# Designing a minibinder for pyridoxamine 5'-phosphate oxidase family protein

The target is a bacterial pyridoxamine 5'-phosphate oxidase family protein.

Target sequence: MVELSTGECWRRLGEARIGRLAIATDHGAEVFPVNHLVRDGSVVLRSAPGTKLLELARHPDVAFEVDGRRGRRTWSVVLRGRAERMDSDIDIAESGVRGLRTDHPGEKFNYVRIRPDEVSGRRFDG

Starting binder sequence: GIYIEDNGDYYRLTFEYQLKKKFKDYKKLNKYLDKLQKYIKKKFKVKVEFPNRIITDEGEAFVWADVYDKKKAKKIEKYIDKKVKKFFEKQ

Computed backbone of the complex, before any changes:
């Protein structure tokens, strides 16, 4: 097991195809798969329709996790940070997040920015 | 520097540069990359996008694009190598 440098963590965050947002709720933790990208020093994501995001106002401390495999090696990165809902059309457009692919054209998505507090990652040889 | 990797269905073009200033300037980076995407599409008739754009706290820039038109990927790399190097060296 090898710890990843901060730069490697950010590279892995950007390269991963699927990420998972973990939030606290009044009835426990919940985890959502989300589409994401890394831009402007943060993670910007689009939640699936119906995702319960009202809890972010009450519980803005979140975790975002990606993992993957490259050959026989697996890796995992966890970013911890503060999440806020994006409600400015200009900010959403400048983030590039609307360009993420969707299976639900025409749906109104929620867009979230995670400002990082800490990022860590590990690599495991198979 | 710039390098190209074969990922099967596509080539990945990666730009890794240490910036001269310990200064994150995403506004300049984003404006340049948006313009570069337009130039590549006009010249090669291939849509190439840079969705993820990273500048680390240590001032290293990481930017990549996946080029699915593998026949044109090496020509695209050569075209932008000079342009991208010039941009990052001024930062």
């Amino acid at each position: 097991m090898v710890e990843l440098s901060t730069g490697e963590c950010w590279r892995r965050l950007g390269e991963a195809r699927i990420g998972r947002l973990a939030i606290a709720t009044d009835h426990g933790a919940e985890v959502f798969p989300v589409n994401h990208l890394v831009r402007d020093g943060s993670v910007v994501l689009r939640s699936a329709p119906g995702t319960k995001l009202l809890e972010l106002a009450r519980h803005p401390d979140v975790a975002f996790e990606v993992d993957g495999r490259r050959g026989r090696r697996t890796w995992s990165v966890v970013l911890r940070g503060r999440a806020e809902r994006m409600d400015s059309d200009i900010d959403i457009a400048e983030s590039g997040v609307r360009g993420l692919r969707t299976d639900h054209p025409g749906e109104k998505f929620n867009y979230v920015r995670i400002r990082p507090d800490e990022v860590s990652g590990r690599r495991f040889d198979g | 520097g710039i390098y190209i990797e074969d990922n099967g269905d596509y080539y990945r073009l990666t730009f890794e540069y240490q910036l001269k200033k310990k200064f994150k300037d995403y506004k300049k980076l984003n404006k340049y990359l948006d313009k570069l995407q337009k130039y590549i599409k006009k010249k090669f008739k291939v849509k190439v996008e840079f969705p993820n754009r990273i500048i680390t706290d240590e001032g290293e820039a990481f930017v990549w694009a996946d080029v699915y038109d593998k026949k044109k990927a090496k020509k695209i790399e050569k075209y932008i190598d000079k342009k991208v190097k010039k941009f990052f060296e001024k930062q």

All structures and binding outcomes here are computed, not measured.

## Around the target's Val38 to Gly41 stretch

In the starting binder, Thr14 grazes target Arg11, while Tyr26 rests against target Asp40 and Gly41 and hydrogen-bonds to the latter's backbone. Is the predicted effect of Thr14Trp/Tyr26Ser on affinity positive, negative or null?

Result: Strongly negative, with no reliable bound pose. Either the added bulk or the lost ring could be responsible. The parent, meaning the best design so far, stays in place until another beats it.

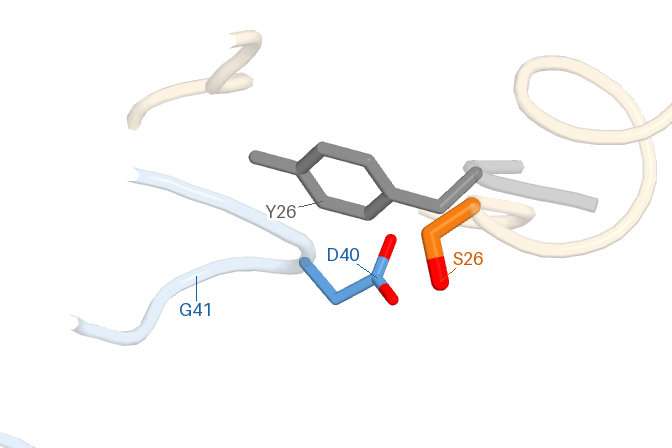
Tyr26Ser, with the old side chain in gray, the new one in orange, and target Asp40 and Gly41 in blue. Dashes in these pictures mark polar contacts in a single prediction; some don't hold up in repeat predictions, and the text doesn't count them.

Binder Arg53, on strand 3, pairs backbone to backbone with target Val38 and lies against the like-charged target Arg39. What happens to binding with Arg53Ile?

Result: Predicted binding gets much weaker, and the binder cannot be placed with confidence. Removing the repulsion is apparently not enough; a short, branched side chain may cover Arg39 poorly.

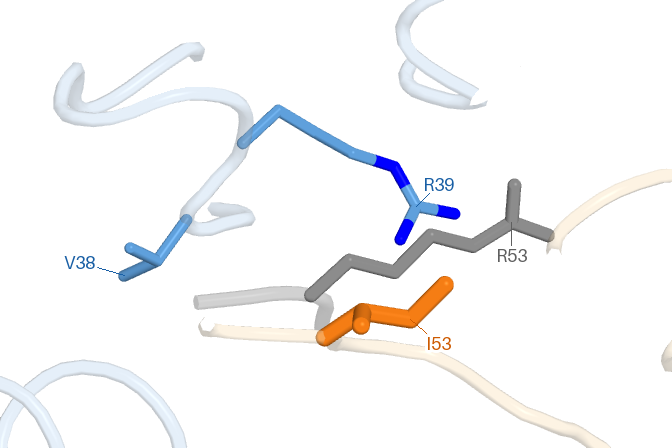
Arg53Ile beside target Val38 and Arg39.

Binder Tyr26, on helix 1, contacts target Asp40 and Gly41, and the backbone of binder Pro51 hydrogen-bonds to target Arg39. How does Tyr26Lys/Pro51Met compare with the parent?

Result: It falls far short in predicted affinity and has no dependable pose. Losing the ring or loosening the proline's loop might explain this.

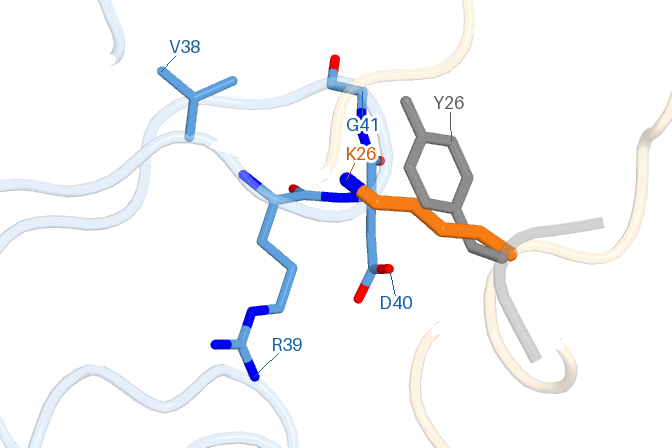
Tyr26Lys, overlaid on the parent's pose, with target Val38, Arg39, Asp40 and Gly41.

Binder Asn52 hydrogen-bonds to the backbones of target Gly14 and Val38, while Tyr26 leans on target Asp40 and Gly41. Is the effect of Tyr26Asp/Asn52Tyr positive, negative or null?

Result: Strongly negative in the prediction, with no convincing complex. Aspartate may repel Asp40, and tyrosine may be too large for position 52.

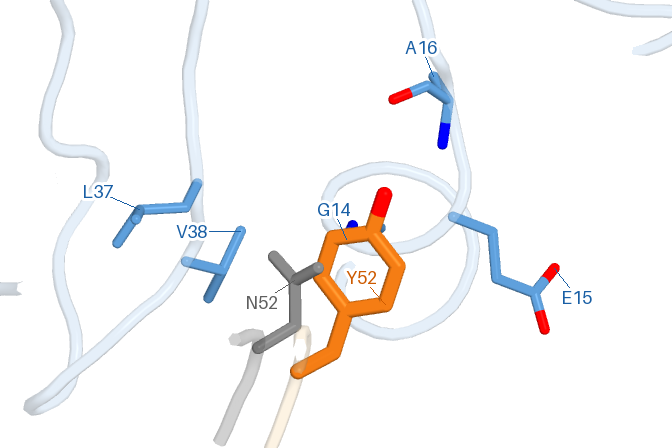
Asn52Tyr, overlaid on the parent's pose, near target Gly14, Leu37 and Val38.

Binder Arg12, on strand 2, forms a salt bridge with target Glu15, and binder Arg53 meets target Val38 and Arg39. What happens if we go with Arg12Val/Arg53Met?

Result: Modelled binding weakens sharply, leaving the pose uncertain. Valine cannot keep the salt bridge, though methionine may share the blame.

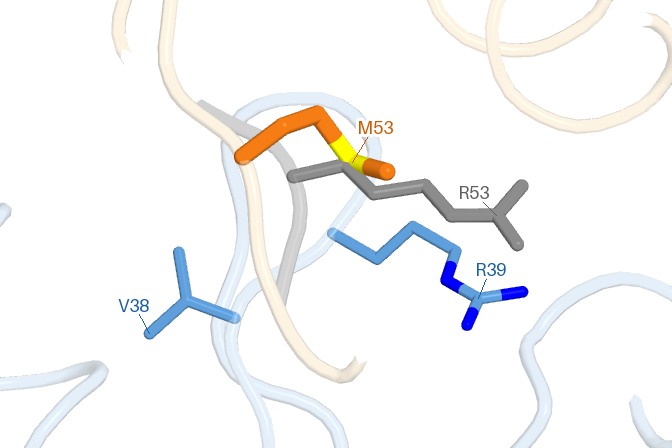
Arg53Met, overlaid on the parent's pose, with target Val38 and Arg39.

Binder Asn30, on helix 1, hydrogen-bonds to target Asp40. How does Asn30Asp measure up to the parent?

Result: Its predicted affinity is far lower, and no trustworthy pose emerges. The two side chains are nearly the same shape, so the likely cause is a negative charge facing Asp40.

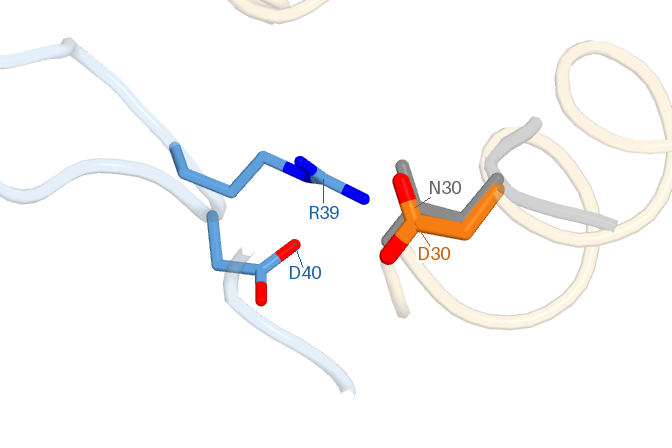
Asn30Asp near target Arg39 and Asp40.

Binder Arg53 lies along target Arg39 and bonds through its backbone to target Val38. Does Arg53Tyr raise predicted affinity, lower it or leave it alone?

Result: It raises it, and this design becomes the parent. Tyr53 keeps both contacts and hydrogen-bonds to target Asp40, which binder Asn30 releases. Binder Asn7 now engages target Arg17, and binder Arg12 bonds to the backbone of target Gly14. A neutral ring probably offers Arg39 a broad face without repulsion, which isoleucine and methionine may not match.

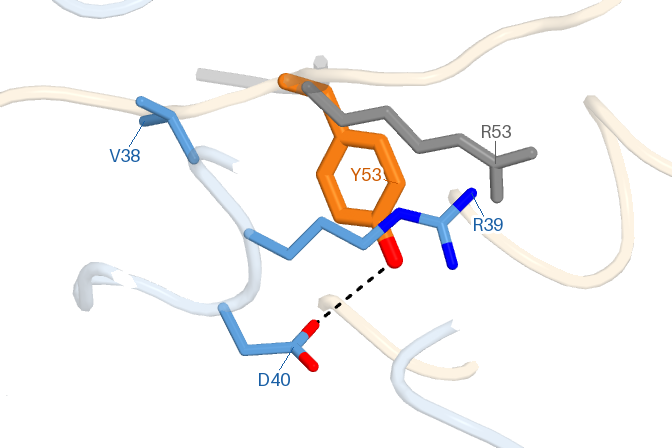
Arg53Tyr with target Val38, Arg39 and Asp40.

On binder strand 3, Asn52 bonds to the backbones of target Gly14 and Val38 and touches Leu37, while Ile54 sits against target Trp10, Val38 and Gly41. What happens to binding with Asn52Ser/Ile54Asn?

Result: It is predicted to improve, and both changes carry forward. Ser52 keeps the Val38 bond. Asn54 still touches Trp10 and Val38 and adds a hydrogen bond to the Gly41 backbone, though binder Tyr26 no longer rests on Gly41. Compact polar side chains may suit this exposed backbone, but neither change is tested alone.

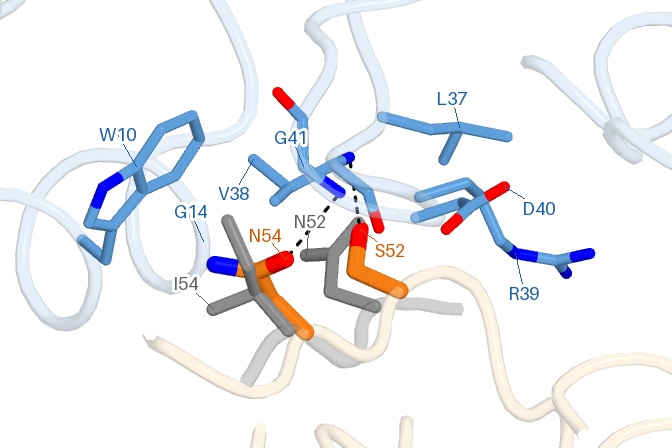
Asn52Ser/Ile54Asn with target Trp10, Gly14, Val38 and Gly41.

## The target's helix and the charged flanks

Binder Asn7, in a loop, touches and hydrogen-bonds to target Arg17, while binder Asn30 now only brushes target Arg39 and Glu94. How does Asn7Tyr/Asn30Arg compare with the parent?

Result: It outperforms the parent in predicted affinity and replaces it. Tyr7 lies against Arg17 and bonds to the backbone of target Glu15, and Arg30 forms salt bridges with target Asp40 and Glu94. Binder Glu5 gains a salt bridge to target Arg70 and contact with Glu15, which binder Trp64 loses. Either flank could supply the gain.

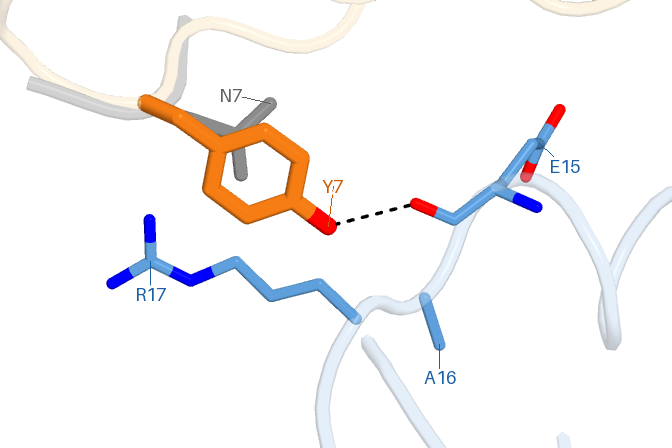
Asn7Tyr beside target Glu15, Ala16 and Arg17.

Binder Trp64, on strand 4, spans target Trp10, Arg11, Gly14 and Val38; binder Gln37 has no stable target contact. Is the predicted effect of Gln37Arg/Trp64Phe positive, negative or null?

Result: Strongly negative. Phe64 reaches only target Gly14 and Glu15, Arg37 finds no lasting partner, and binder Tyr3 loses contact with Arg11. The smaller ring probably leaves this patch underfilled, although the pair does not isolate it.

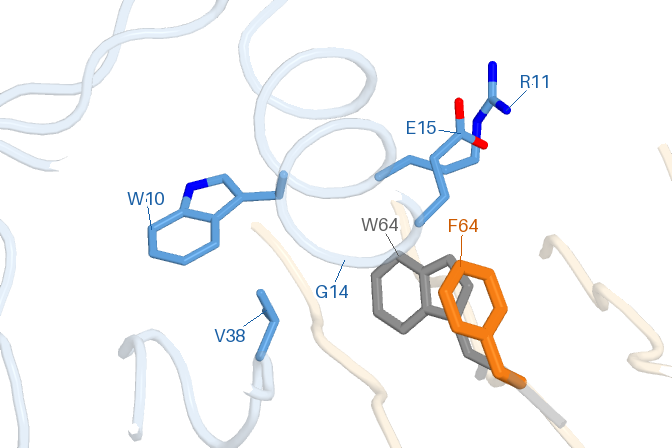
Trp64Phe with target Trp10, Arg11, Gly14, Glu15 and Val38.

Neither binder Tyr39, on helix 1, nor binder Gly59, on strand 4, consistently touches the target. What happens if we go with Tyr39Lys/Gly59Asn?

Result: Nothing really; predicted binding is roughly unchanged, and the parent stays. The new residues also make no lasting contact, which presumably explains the tie.

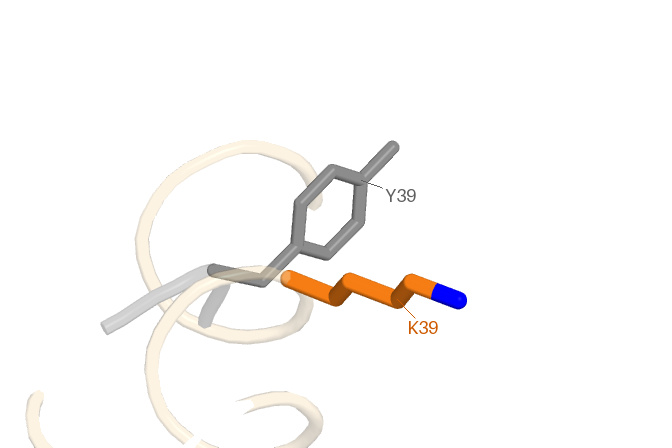
Tyr39Lys, with no target residue near enough to draw.

Binder Tyr3, on strand 1, leans on target Arg11, and binder Ser52 touches target Val38 and bonds to its backbone. How does Tyr3Asp/Ser52Gly compare with the parent?

Result: It matches the parent closely in predicted affinity and is not kept. Asp3 forms salt bridges with the target's Arg11, Arg12 and Arg70 but sits near its like-charged Glu15. Gly52 only skims target Val38 and Arg39, while binder Tyr53 picks up target Asp40. Gains and losses may cancel.

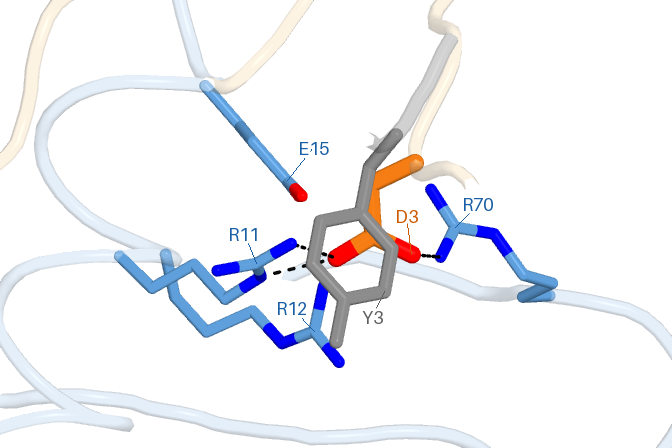
Tyr3Asp among the target's Arg11, Arg12, Glu15 and Arg70.

## Binder strand 3 and its neighbours

Binder Arg30 bridges target Asp40 and Glu94, while binder Asn54 touches target Trp10 and Val38 and bonds to the Gly41 backbone. Is the effect of Arg30Asn/Asn54Phe positive, negative or null?

Result: About null in the prediction, so the parent stays. Asn30 gives up the salt bridges, Phe54 covers Trp10, Val38 and Gly41, and binder Tyr53 gains hydrogen bonds to target Arg39 and Asp40. These contacts may compensate, or the bridges may contribute little.

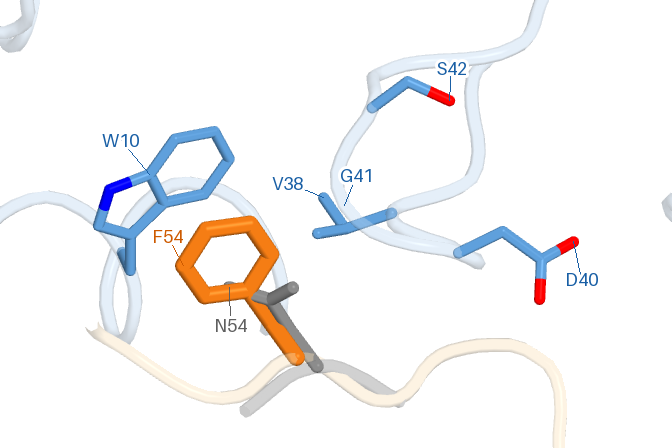
Asn54Phe with target Trp10, Val38, Asp40, Gly41 and Ser42.

Binder Tyr53 pairs with target Val38 and covers Arg39, and binder Phe62, on strand 4, rests on target Gly7 and Arg11. What happens to binding with Tyr53Thr/Phe62Tyr?

Result: Predicted binding gets weaker. Thr53 keeps the backbone pairing but loses Arg39, while Tyr62 keeps Arg11 but loses Gly7. As with isoleucine, a short, branched residue at 53 may be a poor fit, though Tyr62 could also contribute.

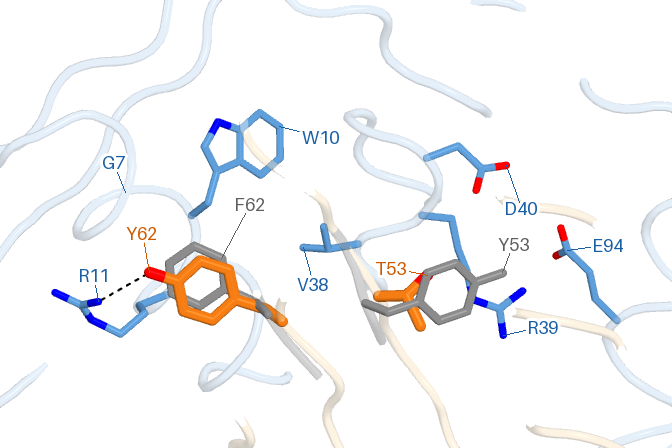
Tyr53Thr/Phe62Tyr with target Gly7, Arg11, Val38 and Arg39.

In the binder's loops, Pro51 bonds through its backbone to target Arg39, and Glu58 just reaches target Thr6. How does Pro51Val/Glu58Leu stand against the parent?

Result: Computed affinity is about the same, and neither change is kept. Val51 preserves the bond, which probably needs no particular side chain, and Leu58 has no persistent contact.

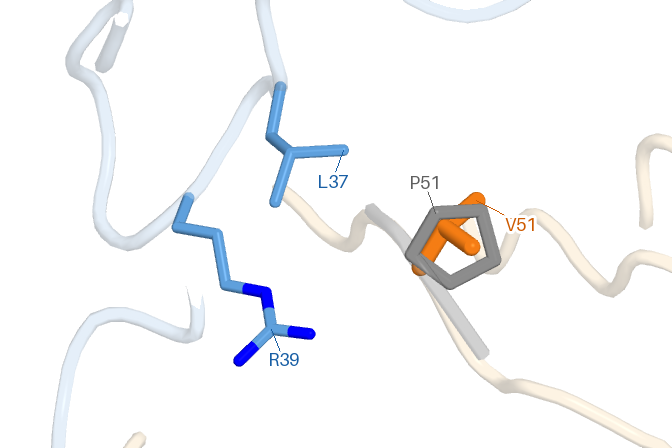
Pro51Val near target Leu37 and Arg39.

## Around target Gly14 and Glu15

Binder Arg12 bonds to the backbones of target Gly14 and Ala16 and touches Glu15, while binder Tyr26 rests on target Asp40. Is the predicted effect of Arg12Lys/Tyr26Lys positive, negative or null?

Result: Strongly negative. The lysines still touch Glu15 and Asp40, but both hydrogen bonds from position 12 disappear. Lysine keeps the charge yet lacks arginine's forked set of hydrogen-bond donors, which may matter here. Losing the Tyr26 ring is another plausible cause.

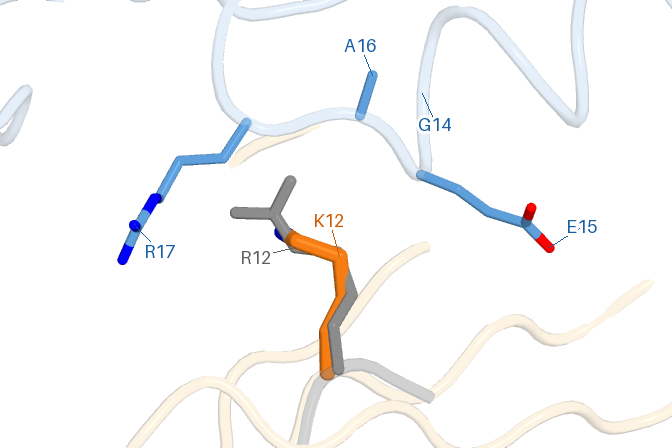
Arg12Lys with target Gly14, Glu15, Ala16 and Arg17.

Binder Pro51 makes a backbone bond to target Arg39, and binder Trp64 covers target Trp10, Arg11, Gly14 and Val38. What happens if we go with Pro51Thr/Trp64Arg?

Result: Binding is predicted to get much weaker. Thr51 retains its bond, but Arg64 engages only Gly14, and binder Glu5 loses its salt bridge to target Arg70. Since position 51 tolerates valine, the missing tryptophan is the likelier cause.

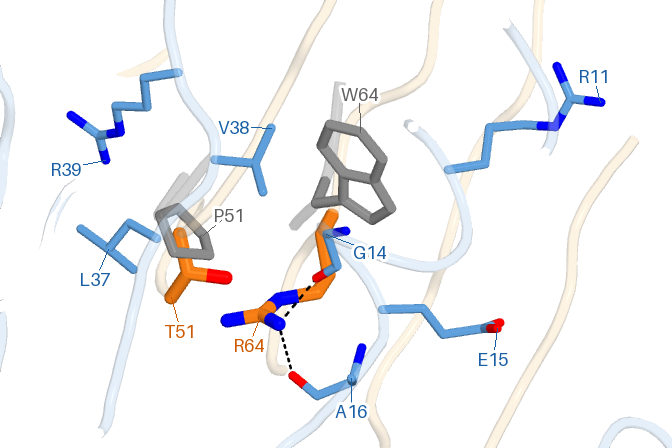
Pro51Thr/Trp64Arg with target Arg11, Gly14, Val38 and Arg39.

Trp64Glu alone replaces the binder ring that lies across target Trp10, Arg11, Gly14 and Val38. How does this design compare with the parent?

Result: It falls far short in predicted affinity. Glu64 trades all that packing for a hydrogen bond to the backbone of target Glu15, and new contacts between binder Glu60 and target Gly7 do not make up for it. Together with the phenylalanine and arginine designs, this suggests that the site needs tryptophan's broad, largely nonpolar surface.

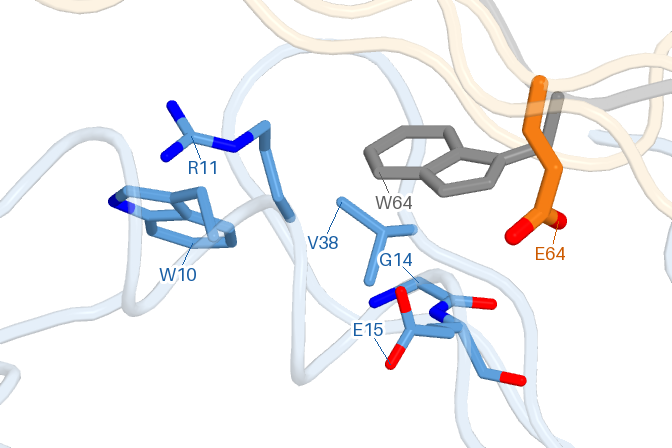
Trp64Glu with target Trp10, Arg11, Gly14, Glu15 and Val38.

## The interface as a whole

The best design carries Asn7Tyr/Asn30Arg/Asn52Ser/Arg53Tyr/Ile54Asn. It is predicted to bind far better than the starting binder, and its interface is modelled with confidence.

Final binder sequence: GIYIEDYGDYYRLTFEYQLKKKFKDYKKLRKYLDKLQKYIKKKFKVKVEFPSYNITDEGEAFVWADVYDKKKAKKIEKYIDKKVKKFFEKQ

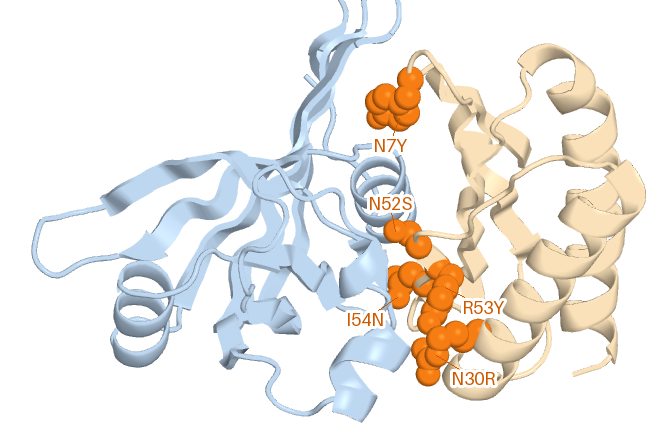
The final complex, with the target in pale blue, the binder in pale orange and the side chains that differ from the start as orange spheres.

What does this target want from a binder?

The predictions favor a binder strand that pairs with target Val38 and presents tyrosine at position 53 to target Arg39. That tyrosine's bond to target Asp40 comes and goes, so its ring seems the steadier asset. They also favor tryptophan at binder position 64, across target Trp10, Arg11, Gly14 and Val38. Single changes support both preferences.

Paired changes give softer evidence on other binder positions. They favor arginine at 12 to bond to the target's backbone, tyrosine at 26 against target Asp40, tyrosine at 7 against target Arg17, and a small residue at 52. Asparagine at 54 with arginine at 30 fares about as well as phenylalanine with asparagine. Binder positions 39, 51, 58 and 59 appear more forgiving.

The predictions argue against an acid at binder position 30, a short, branched side chain at 53, and a smaller or charged residue at 64. Bulk at 52 and the loss of binder Arg12 or Tyr26 also look risky, though each appears only alongside another change.